# Reading a minibinder's interface with a hyperosmotically inducible protein

The target, a hyperosmotically inducible protein from Bacillota: MDQTELKAAVEALLARDKNLRGYGIRVNVDRNTVYLTGVVDTLSEKEYLAALVSALPGVDRVVPDIAISTDGAINDGAVLAEVAEELQVAGVDPKHIGARVKDGVVTLIGRTDDPAELAAAREAAAKARGVKGVTAAVRLQRGNRETLAAIFHRQVKNDREEGKD

The starting design, a 65-residue minibinder with three helices: SRRDERRERRRDPKRRERLRLLTDFFEDWNDVFDENGYEDDEFDKVEDLVLEAADEFEEKLKKVN

Predicted structure:
Amino acid sequence: MDQTELKAAVEALLARDKNLRGYGIRVNVDRNTVYLTGVVDTLSEKEYLAALVSALPGVDRVVPDIAISTDGAINDGAVLAEVAEELQVAGVDPKHIGARVKDGVVTLIGRTDDPAELAAAREAAAKARGVKGVTAAVRLQRGNRETLAAIFHRQVKNDREEGKD
Amino acid sequence: SRRDERRERRRDPKRRERLRLLTDFFEDWNDVFDENGYEDDEFDKVEDLVLEAADEFEEKLKKVN
């Protein structure tokens, strides 16, 4: 497929997609690399865009020069609240996976023995408004289960008894 | 649409309190990790410290929901 035909195919694909057609994403093609330029509302939409275009026959690589719009001032605390809501909606257990946000980048932290929970957490964080990137420091559990829960209870109990003064 | 779903969730009068509890709990995660780090031998301890606080968090969350 030549570059002119590939560009037209990508443009037609984006124009018909109900999730993307309103964004005015510009398309340029060099050989089999597709360059996308524009602004979308969430990281999930940027990732969806890149995946959709990557699946077209003749596309070897996609370079998404796509910014994430925040539609006004949104600080990391507000982004964290959006992430927390998306994680809850997705059914991610906050005892397994928590989140921190800095400059719009979410770091997922924790441990789970279920790879599907981690995948759901990444997807959920990407749907949150204001998120520009997601990275994970979440471990797939291999088997210890011992309870630092018991250690933490001991520390909290000691602090309360000593700190009442 | 996804936009419409987001607007409907914002109308839930319990949403603000639920999110406050969740974000406070995530701050506990962050505080513990900042003090202890992510190294393998510290990670298990850090996770379990957070899990010890989880009973109170879950009780509060159930009352909101």

On the target, the site runs from a helix bearing Glu82, Ala84 and Glu85, through a loop containing Pro94 and Lys95, to strands where Gly98, Ile109 and Gly110 lie near Arg100, Arg111 and Arg139. Binder helix 1 faces the acidic end, helix 2 lies across the middle, and helix 3 meets the loop and the basic end.

The structures and effects described here come from computational prediction, and none has been confirmed by experiment. Each step changes the binder and compares it with the reference, the best design up to that point.

## Step 1: Leu22Gly

Problem: Leu22 in helix 2 rests against target Ala84 and Pro94. What happens when it becomes glycine?

Solution: Predicted binding is far weaker, so Leu22 stays. The variant has no reliable placement on the target. Glycine probably removes a nonpolar contact and also loosens the helix.

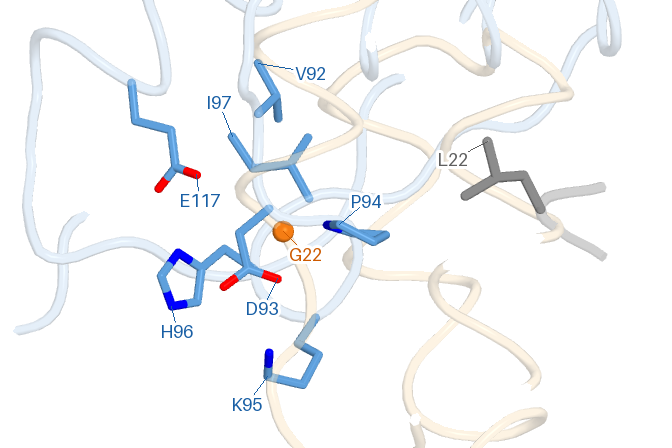
Leu22Gly on the reference pose near target Pro94 and Lys95, with the old side chain gray, the new residue orange and target residues blue. Dashes in these pictures mark polar contacts in a single prediction; the text goes by what most predictions agree on, which may be fewer bonds.

## Step 2: Phe43Trp

Problem: Phe43 in helix 3 lies against target Gly110 and Arg139. How does the larger tryptophan fare there?

Solution: The two are about level by the score, and Phe43 is kept. Tryptophan holds those contacts and reaches target Arg111, while binder Tyr38 loses its hydrogen bond to target Arg100. A bigger aromatic ring appears to fit without net benefit.

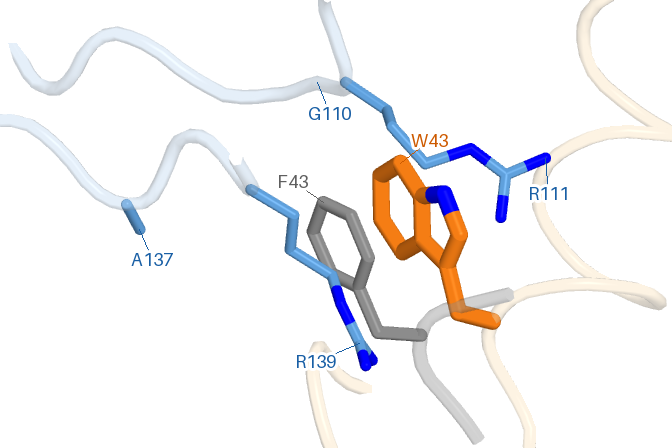
Phe43Trp beside target Gly110, Arg111 and Arg139.

## Step 3: Asp48Asn/Leu49Arg

Problem: In helix 3, Asp48 touches target Leu148, and Leu49 has no lasting target contact. What follows from neutralizing the first and making the second positive?

Solution: Predicted affinity hardly moves, and neither change is retained. Neither new residue steadily touches the target. The binder shifts, with its Arg6 gaining a salt bridge to target Asp41 as its Leu22 and Phe26 leave target Pro94, so gains and losses may cancel.

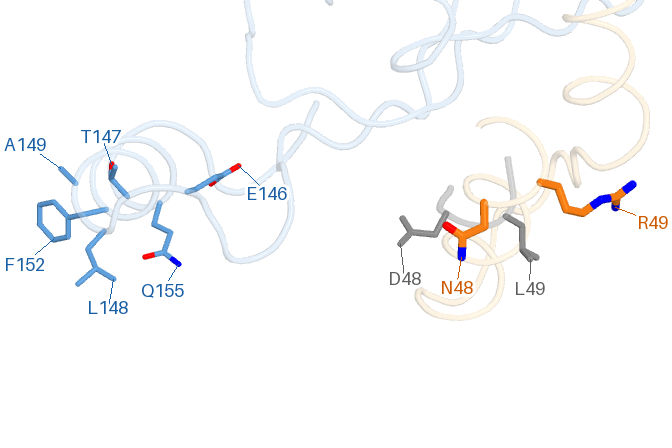
Asp48Asn/Leu49Arg with target Thr147, Leu148 and Phe152.

## Step 4: Asp44Gln

Problem: Asp44 in helix 3 forms a salt bridge with target Arg111. What does neutral glutamine do in its place?

Solution: The modelled interaction is about as strong as before, and Asp44 remains. Glutamine hydrogen-bonds to the same arginine, which may stand in for the charge pair. Binder Tyr38 again loses its bond to target Arg100.

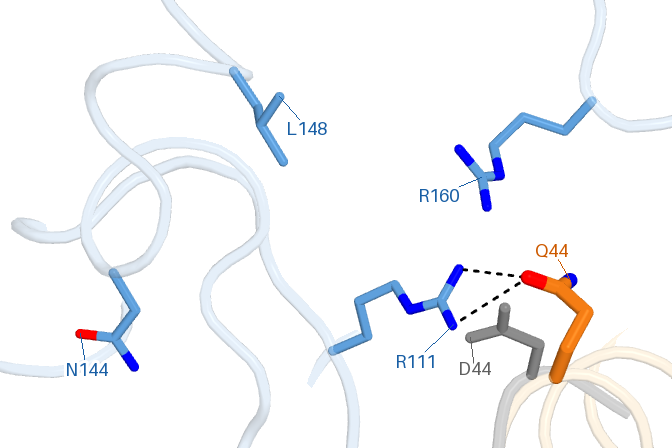
Asp44Gln near target Arg111, Asn144 and Leu148.

## Step 5: Arg15Phe

Problem: Arg15 in helix 2 lies along target Glu85 and forms a salt bridge with it. How does an uncharged aromatic ring compare?

Solution: The variant comes out ahead in the prediction and becomes the reference. Phe15 still rests on target Glu85, which binder Arg10 now leans on too, though close to the like charge of target Arg129. Covering this surface may matter more at position 15 than pairing charges.

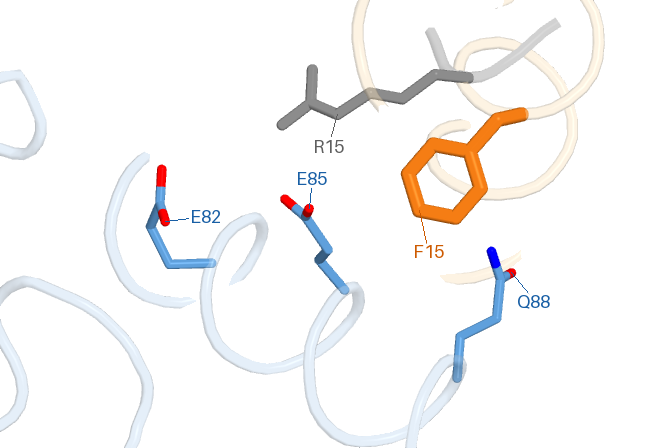
Arg15Phe facing target Glu82, Glu85 and Gln88.

## Step 6: Arg18Leu/Glu47Leu

Problem: Arg18 in helix 2 only grazes target Gln88, while Glu47 in helix 3 pairs with the charge of target Arg111. What if both become leucine?

Solution: Predicted affinity decreases sharply, and both changes are dropped. No dependable bound arrangement emerges. Losing the Glu47 salt bridge is a plausible cause, but the effects of the two changes cannot be separated.

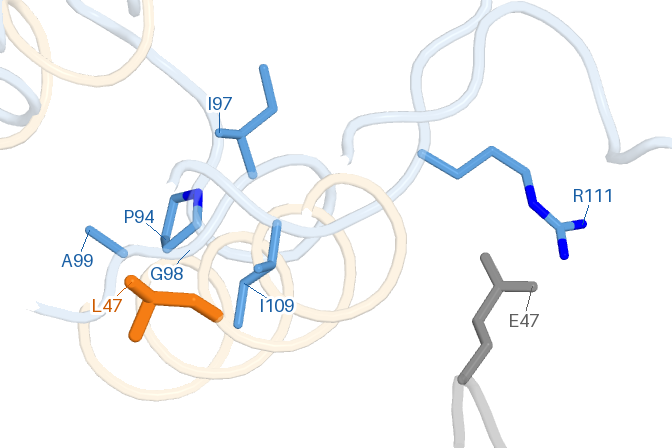
Glu47Leu on the reference pose, with target Ile109 and Arg111.

## Step 7: Arg9Met

Problem: Arg9 in helix 1 touches target Glu85 and Val89 and makes salt bridges with Glu85 and Glu86. How does methionine, long but neutral, perform?

Solution: It is inferior by the score, so Arg9 stays. Methionine keeps only the contact with target Val89, suggesting that positive charge is useful opposite this acidic helix.

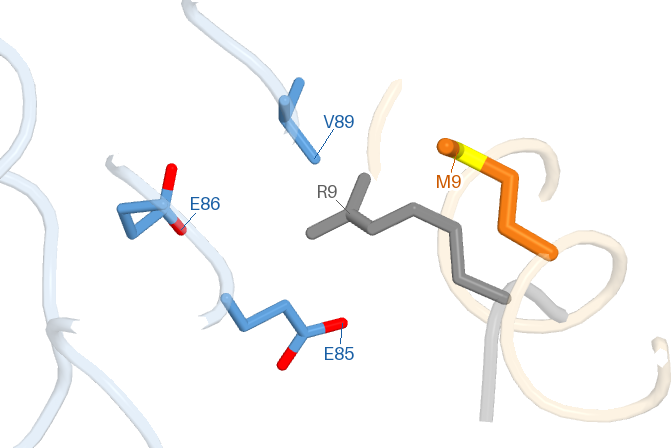
Arg9Met opposite target Glu85, Glu86 and Val89.

## Step 8: Arg9Tyr/Glu47Arg

Problem: Binder Arg9 pairs with target Glu85 and Glu86, and binder Glu47 with target Arg111. What comes of tyrosine at the first position and arginine at the second?

Solution: The modelled interaction gets much weaker, and the reference stands. The variant's position is too uncertain to read contacts from. It probably forfeits attraction at both ends of the site and adds repulsion near target Arg111, though each change's share is unknown.

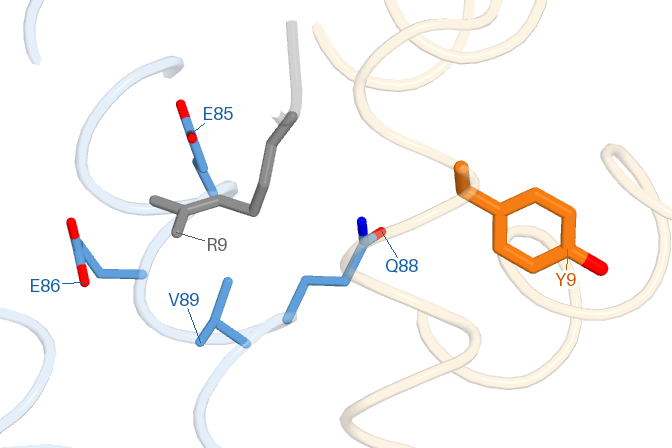
Arg9Tyr on the reference pose beside target Glu85, Glu86 and Val89.

## Step 9: Phe57Ser

Problem: Phe57 in helix 3 sits against target Pro94. What is the effect of a small, polar serine?

Solution: This variant falls far behind in the prediction, and Phe57 is kept. Serine makes no lasting target contact, and new contacts elsewhere, including a salt bridge from binder Asp44 to target Arg139, do not compensate. Aromatic rings stack well on proline, which likely explains the loss.

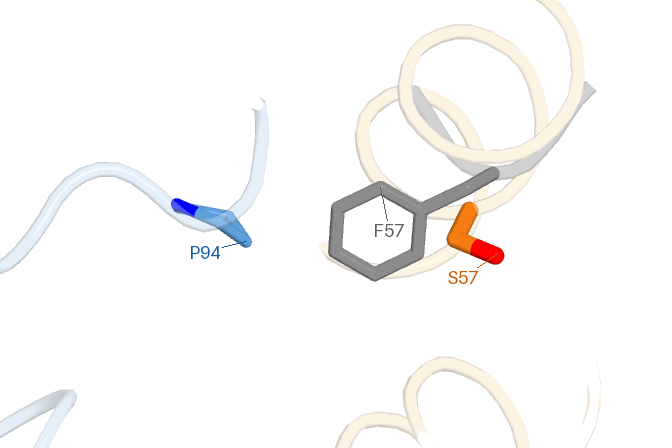
Phe57Ser next to target Pro94.

## Step 10: Phe43Glu/Ala54Asp

Problem: In helix 3 of the reference, Phe43 touches target Gly110, Arg111 and Arg139, and Ala54 touches target Lys95. How do acidic side chains fare beside these basic residues?

Solution: Predicted binding is much weaker, and the pair is discarded. The complex cannot be modelled with confidence. Placing charges in closely packed positions may cost more than their attraction repays, but neither change is tested alone.

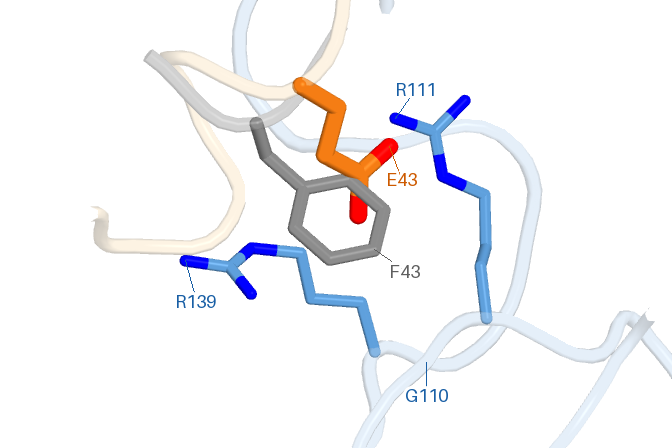
Phe43Glu on the reference pose among target Gly110, Arg111 and Arg139.

## Step 11: Phe43Thr

Problem: The ring of binder Phe43 spans target Gly110, Arg111 and Arg139. What happens with a short, neutral threonine?

Solution: Predicted affinity decreases, so phenylalanine remains. Thr43 has no steady partner, and binder Tyr38 comes off target Ile109. Threonine seems too small to fill the ring's place.

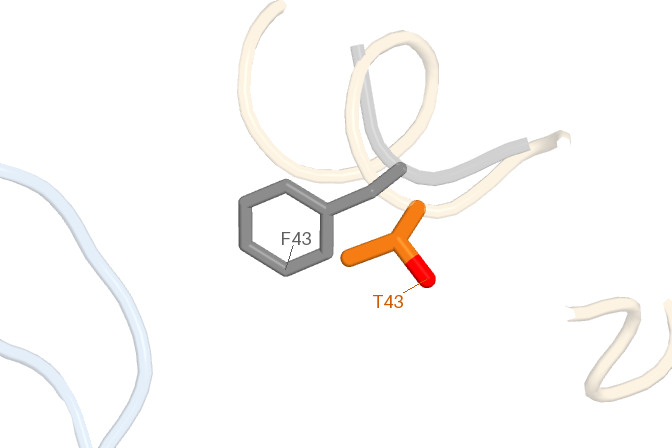
Phe43Thr, with the earlier binder laid onto the variant's pose.

## Step 12: Phe43Leu

Problem: Leucine is hydrophobic, like phenylalanine, but branched. How does it do at binder position 43, against target Gly110, Arg111 and Arg139?

Solution: By the score it is far inferior, and the reference is unchanged. No trustworthy pose is found. Hydrophobicity alone appears insufficient where a broad, flat ring fits, although the contacts do not explain why leucine fares worse than threonine.

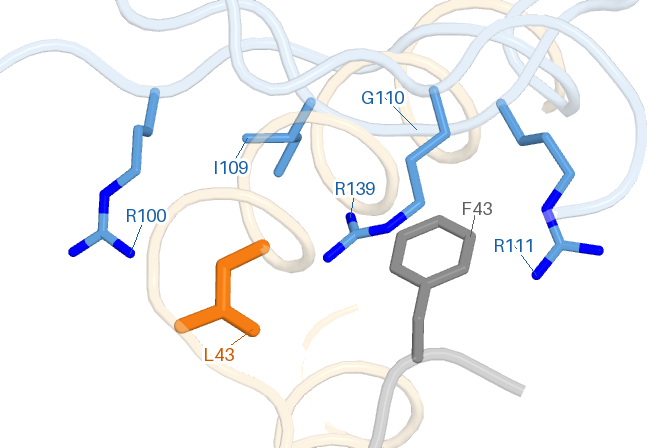
Phe43Leu on the reference pose near target Ile109, Gly110, Arg111 and Arg139.

## Step 13: Leu19Phe/Phe26Asp

Problem: In helix 2, Leu19 meets target Ala84 and Glu85, while Phe26 nestles among target Leu80, Ala84, Leu87, Pro94, Gly98 and Ala99. What results from enlarging the first and making the second acidic?

Solution: The pair comes out far behind in the prediction and is not kept. Its placement on the target is unresolved. Burying aspartate in a nonpolar pocket is the likelier cause, though Phe19 could contribute.

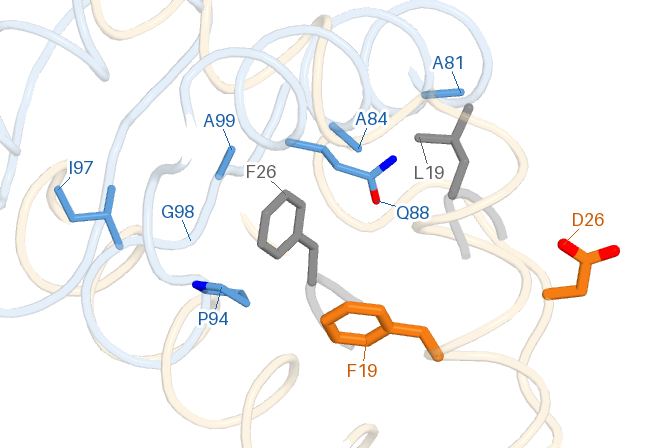
Leu19Phe/Phe26Asp on the reference pose, with target Ala84, Pro94, Gly98 and Ala99.

## Step 14: Asp40Pro

Problem: Asp40, in the loop between helices 2 and 3, forms a salt bridge with target Arg139. What does proline do here?

Solution: The modelled interaction gets much stronger, making this the new reference. Pro40 settles on target Thr107 and Ile109. Binder Phe43 trades target Arg139 for Ile109, and binder Asp44 takes up a salt bridge with that arginine. Proline probably suits the nonpolar strand surface and may also stiffen the loop.

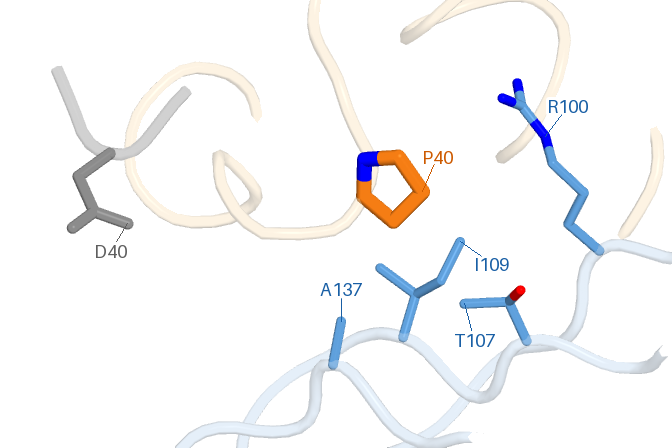
Asp40Pro near target Thr107 and Ile109, with the earlier binder laid onto the variant's pose.

## Step 15: Asp41Tyr

Problem: Asp41, in the same binder loop, just brushes target Ala137. How does a bulky tyrosine compare?

Solution: Predicted binding is essentially unchanged, and the aspartate stays. Tyrosine makes equally slight contact, while binder Asp44 loses its salt bridge to target Arg111. Position 41 appears to lie at the rim of the interface.

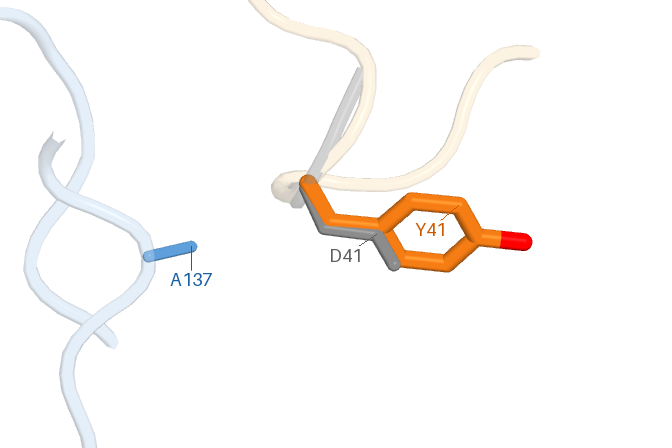
Asp41Tyr beside target Ala137, with the earlier binder laid onto the variant's pose.

## Step 16: Arg10Lys

Problem: Arg10 in helix 1 forms salt bridges with target Glu82 and Glu85, close to the positive target Arg129. What happens with lysine?

Solution: The prediction puts the two roughly level, so Arg10 remains. Lysine pairs with target Glu85 alone and is still near Arg129, while binder Arg9 gains a bridge to target Glu86. Either positive side chain seems to serve.

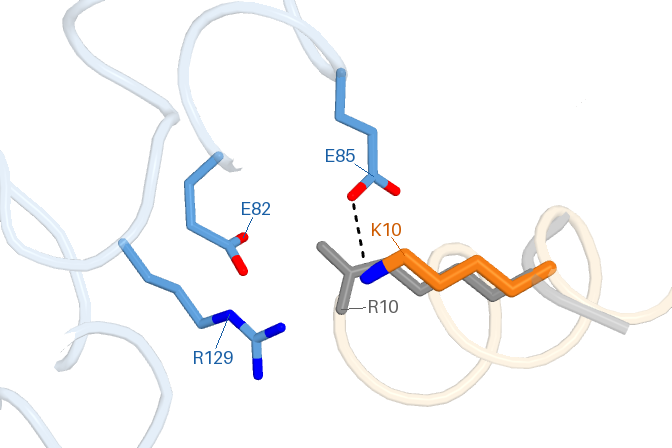
Arg10Lys among target Glu82, Glu85 and Arg129.

## Step 17: Phe25Tyr/Trp29Met

Problem: In helix 2, Phe25 touches target Pro94, and Trp29 covers target Ile97, Gly98, Ile109 and Gly110. What follows from adding a hydroxyl to the first and replacing the second with methionine?

Solution: Predicted affinity increases, and both changes enter the reference. Tyr25 stays on target Pro94, and Met29 lies over target Gly98, Ala99 and Ile109. Binder Asp55 gains a salt bridge with target Lys95, while binder Phe26 leaves target Pro94. Flexible methionine may fit the strands more easily, but the credit belongs to the pair.

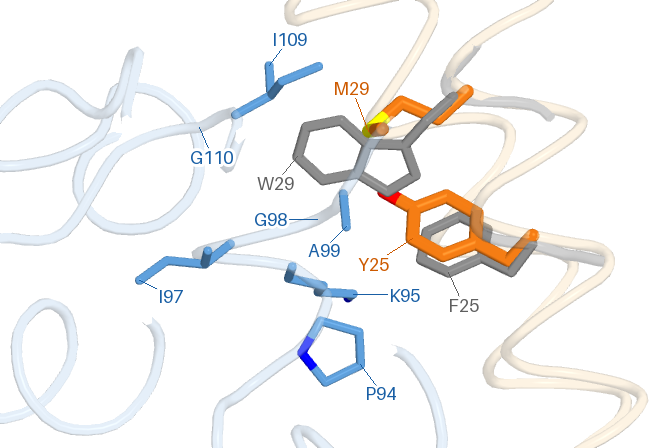
Phe25Tyr/Trp29Met against target Pro94, Gly98, Ala99 and Ile109.

## Step 18: Phe43Val

Problem: Binder Phe43 now rests on target Ile109 and Gly110. How does a compact, nonpolar valine fare in this setting?

Solution: Predicted binding is far weaker, and Phe43 is retained. Valine touches the same residues, but binder Met29 leaves target Ile109 and binder Asn30 loses its hydrogen bonds to target Arg100. A new bond from binder Tyr25 to the backbone of target Pro94 does not make up for this. The large ring may help keep helix 2 seated.

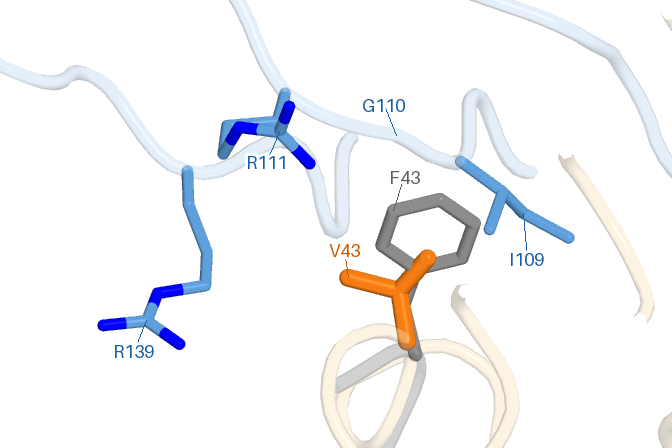
Phe43Val with target Ile109, Gly110, Arg111 and Arg139.

## The resulting design and what the target wants

The best design overall carries Arg15Phe/Phe25Tyr/Trp29Met/Asp40Pro and is far superior to the start by the score, with a confidently predicted interface.

Its sequence: SRRDERRERRRDPKFRERLRLLTDYFEDMNDVFDENGYEPDEFDKVEDLVLEAADEFEEKLKKVN

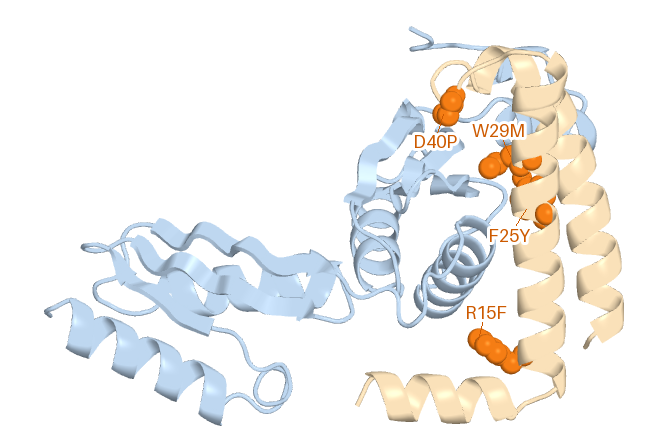
The whole final complex, with the target pale blue, the binder pale orange and the side chains that differ from the start as orange spheres.

The predictions favor a nonpolar center, with binder Leu22 and Phe57 on target Pro94 and a large aromatic at binder position 43 over target Gly110. Binder Phe26 probably belongs in this group, although it is changed only in a pair. They also favor proline at binder position 40 against target Thr107 and Ile109, phenylalanine at 15 along target Glu85, and binder Tyr25 together with Met29.

Around that center, the favored binder complements the target's charges. Positive side chains at its positions 9 and 10 face the acidic helix, and its Glu47 meets target Arg111, a role supported only by paired changes. Binder Asn30 and Asp34 engage target Arg100, but are never varied. Binder positions 41, 44, 48 and 49 tolerate the substitutions tried.

For strong predicted binding, avoid shrinking binder residues 22, 43 or 57, removing the charge at 9 and, less certainly, placing acids in packed positions. Some salt bridges are dispensable, however: at binder positions 15 and 40, the predictions prefer a well-fitting nonpolar side chain.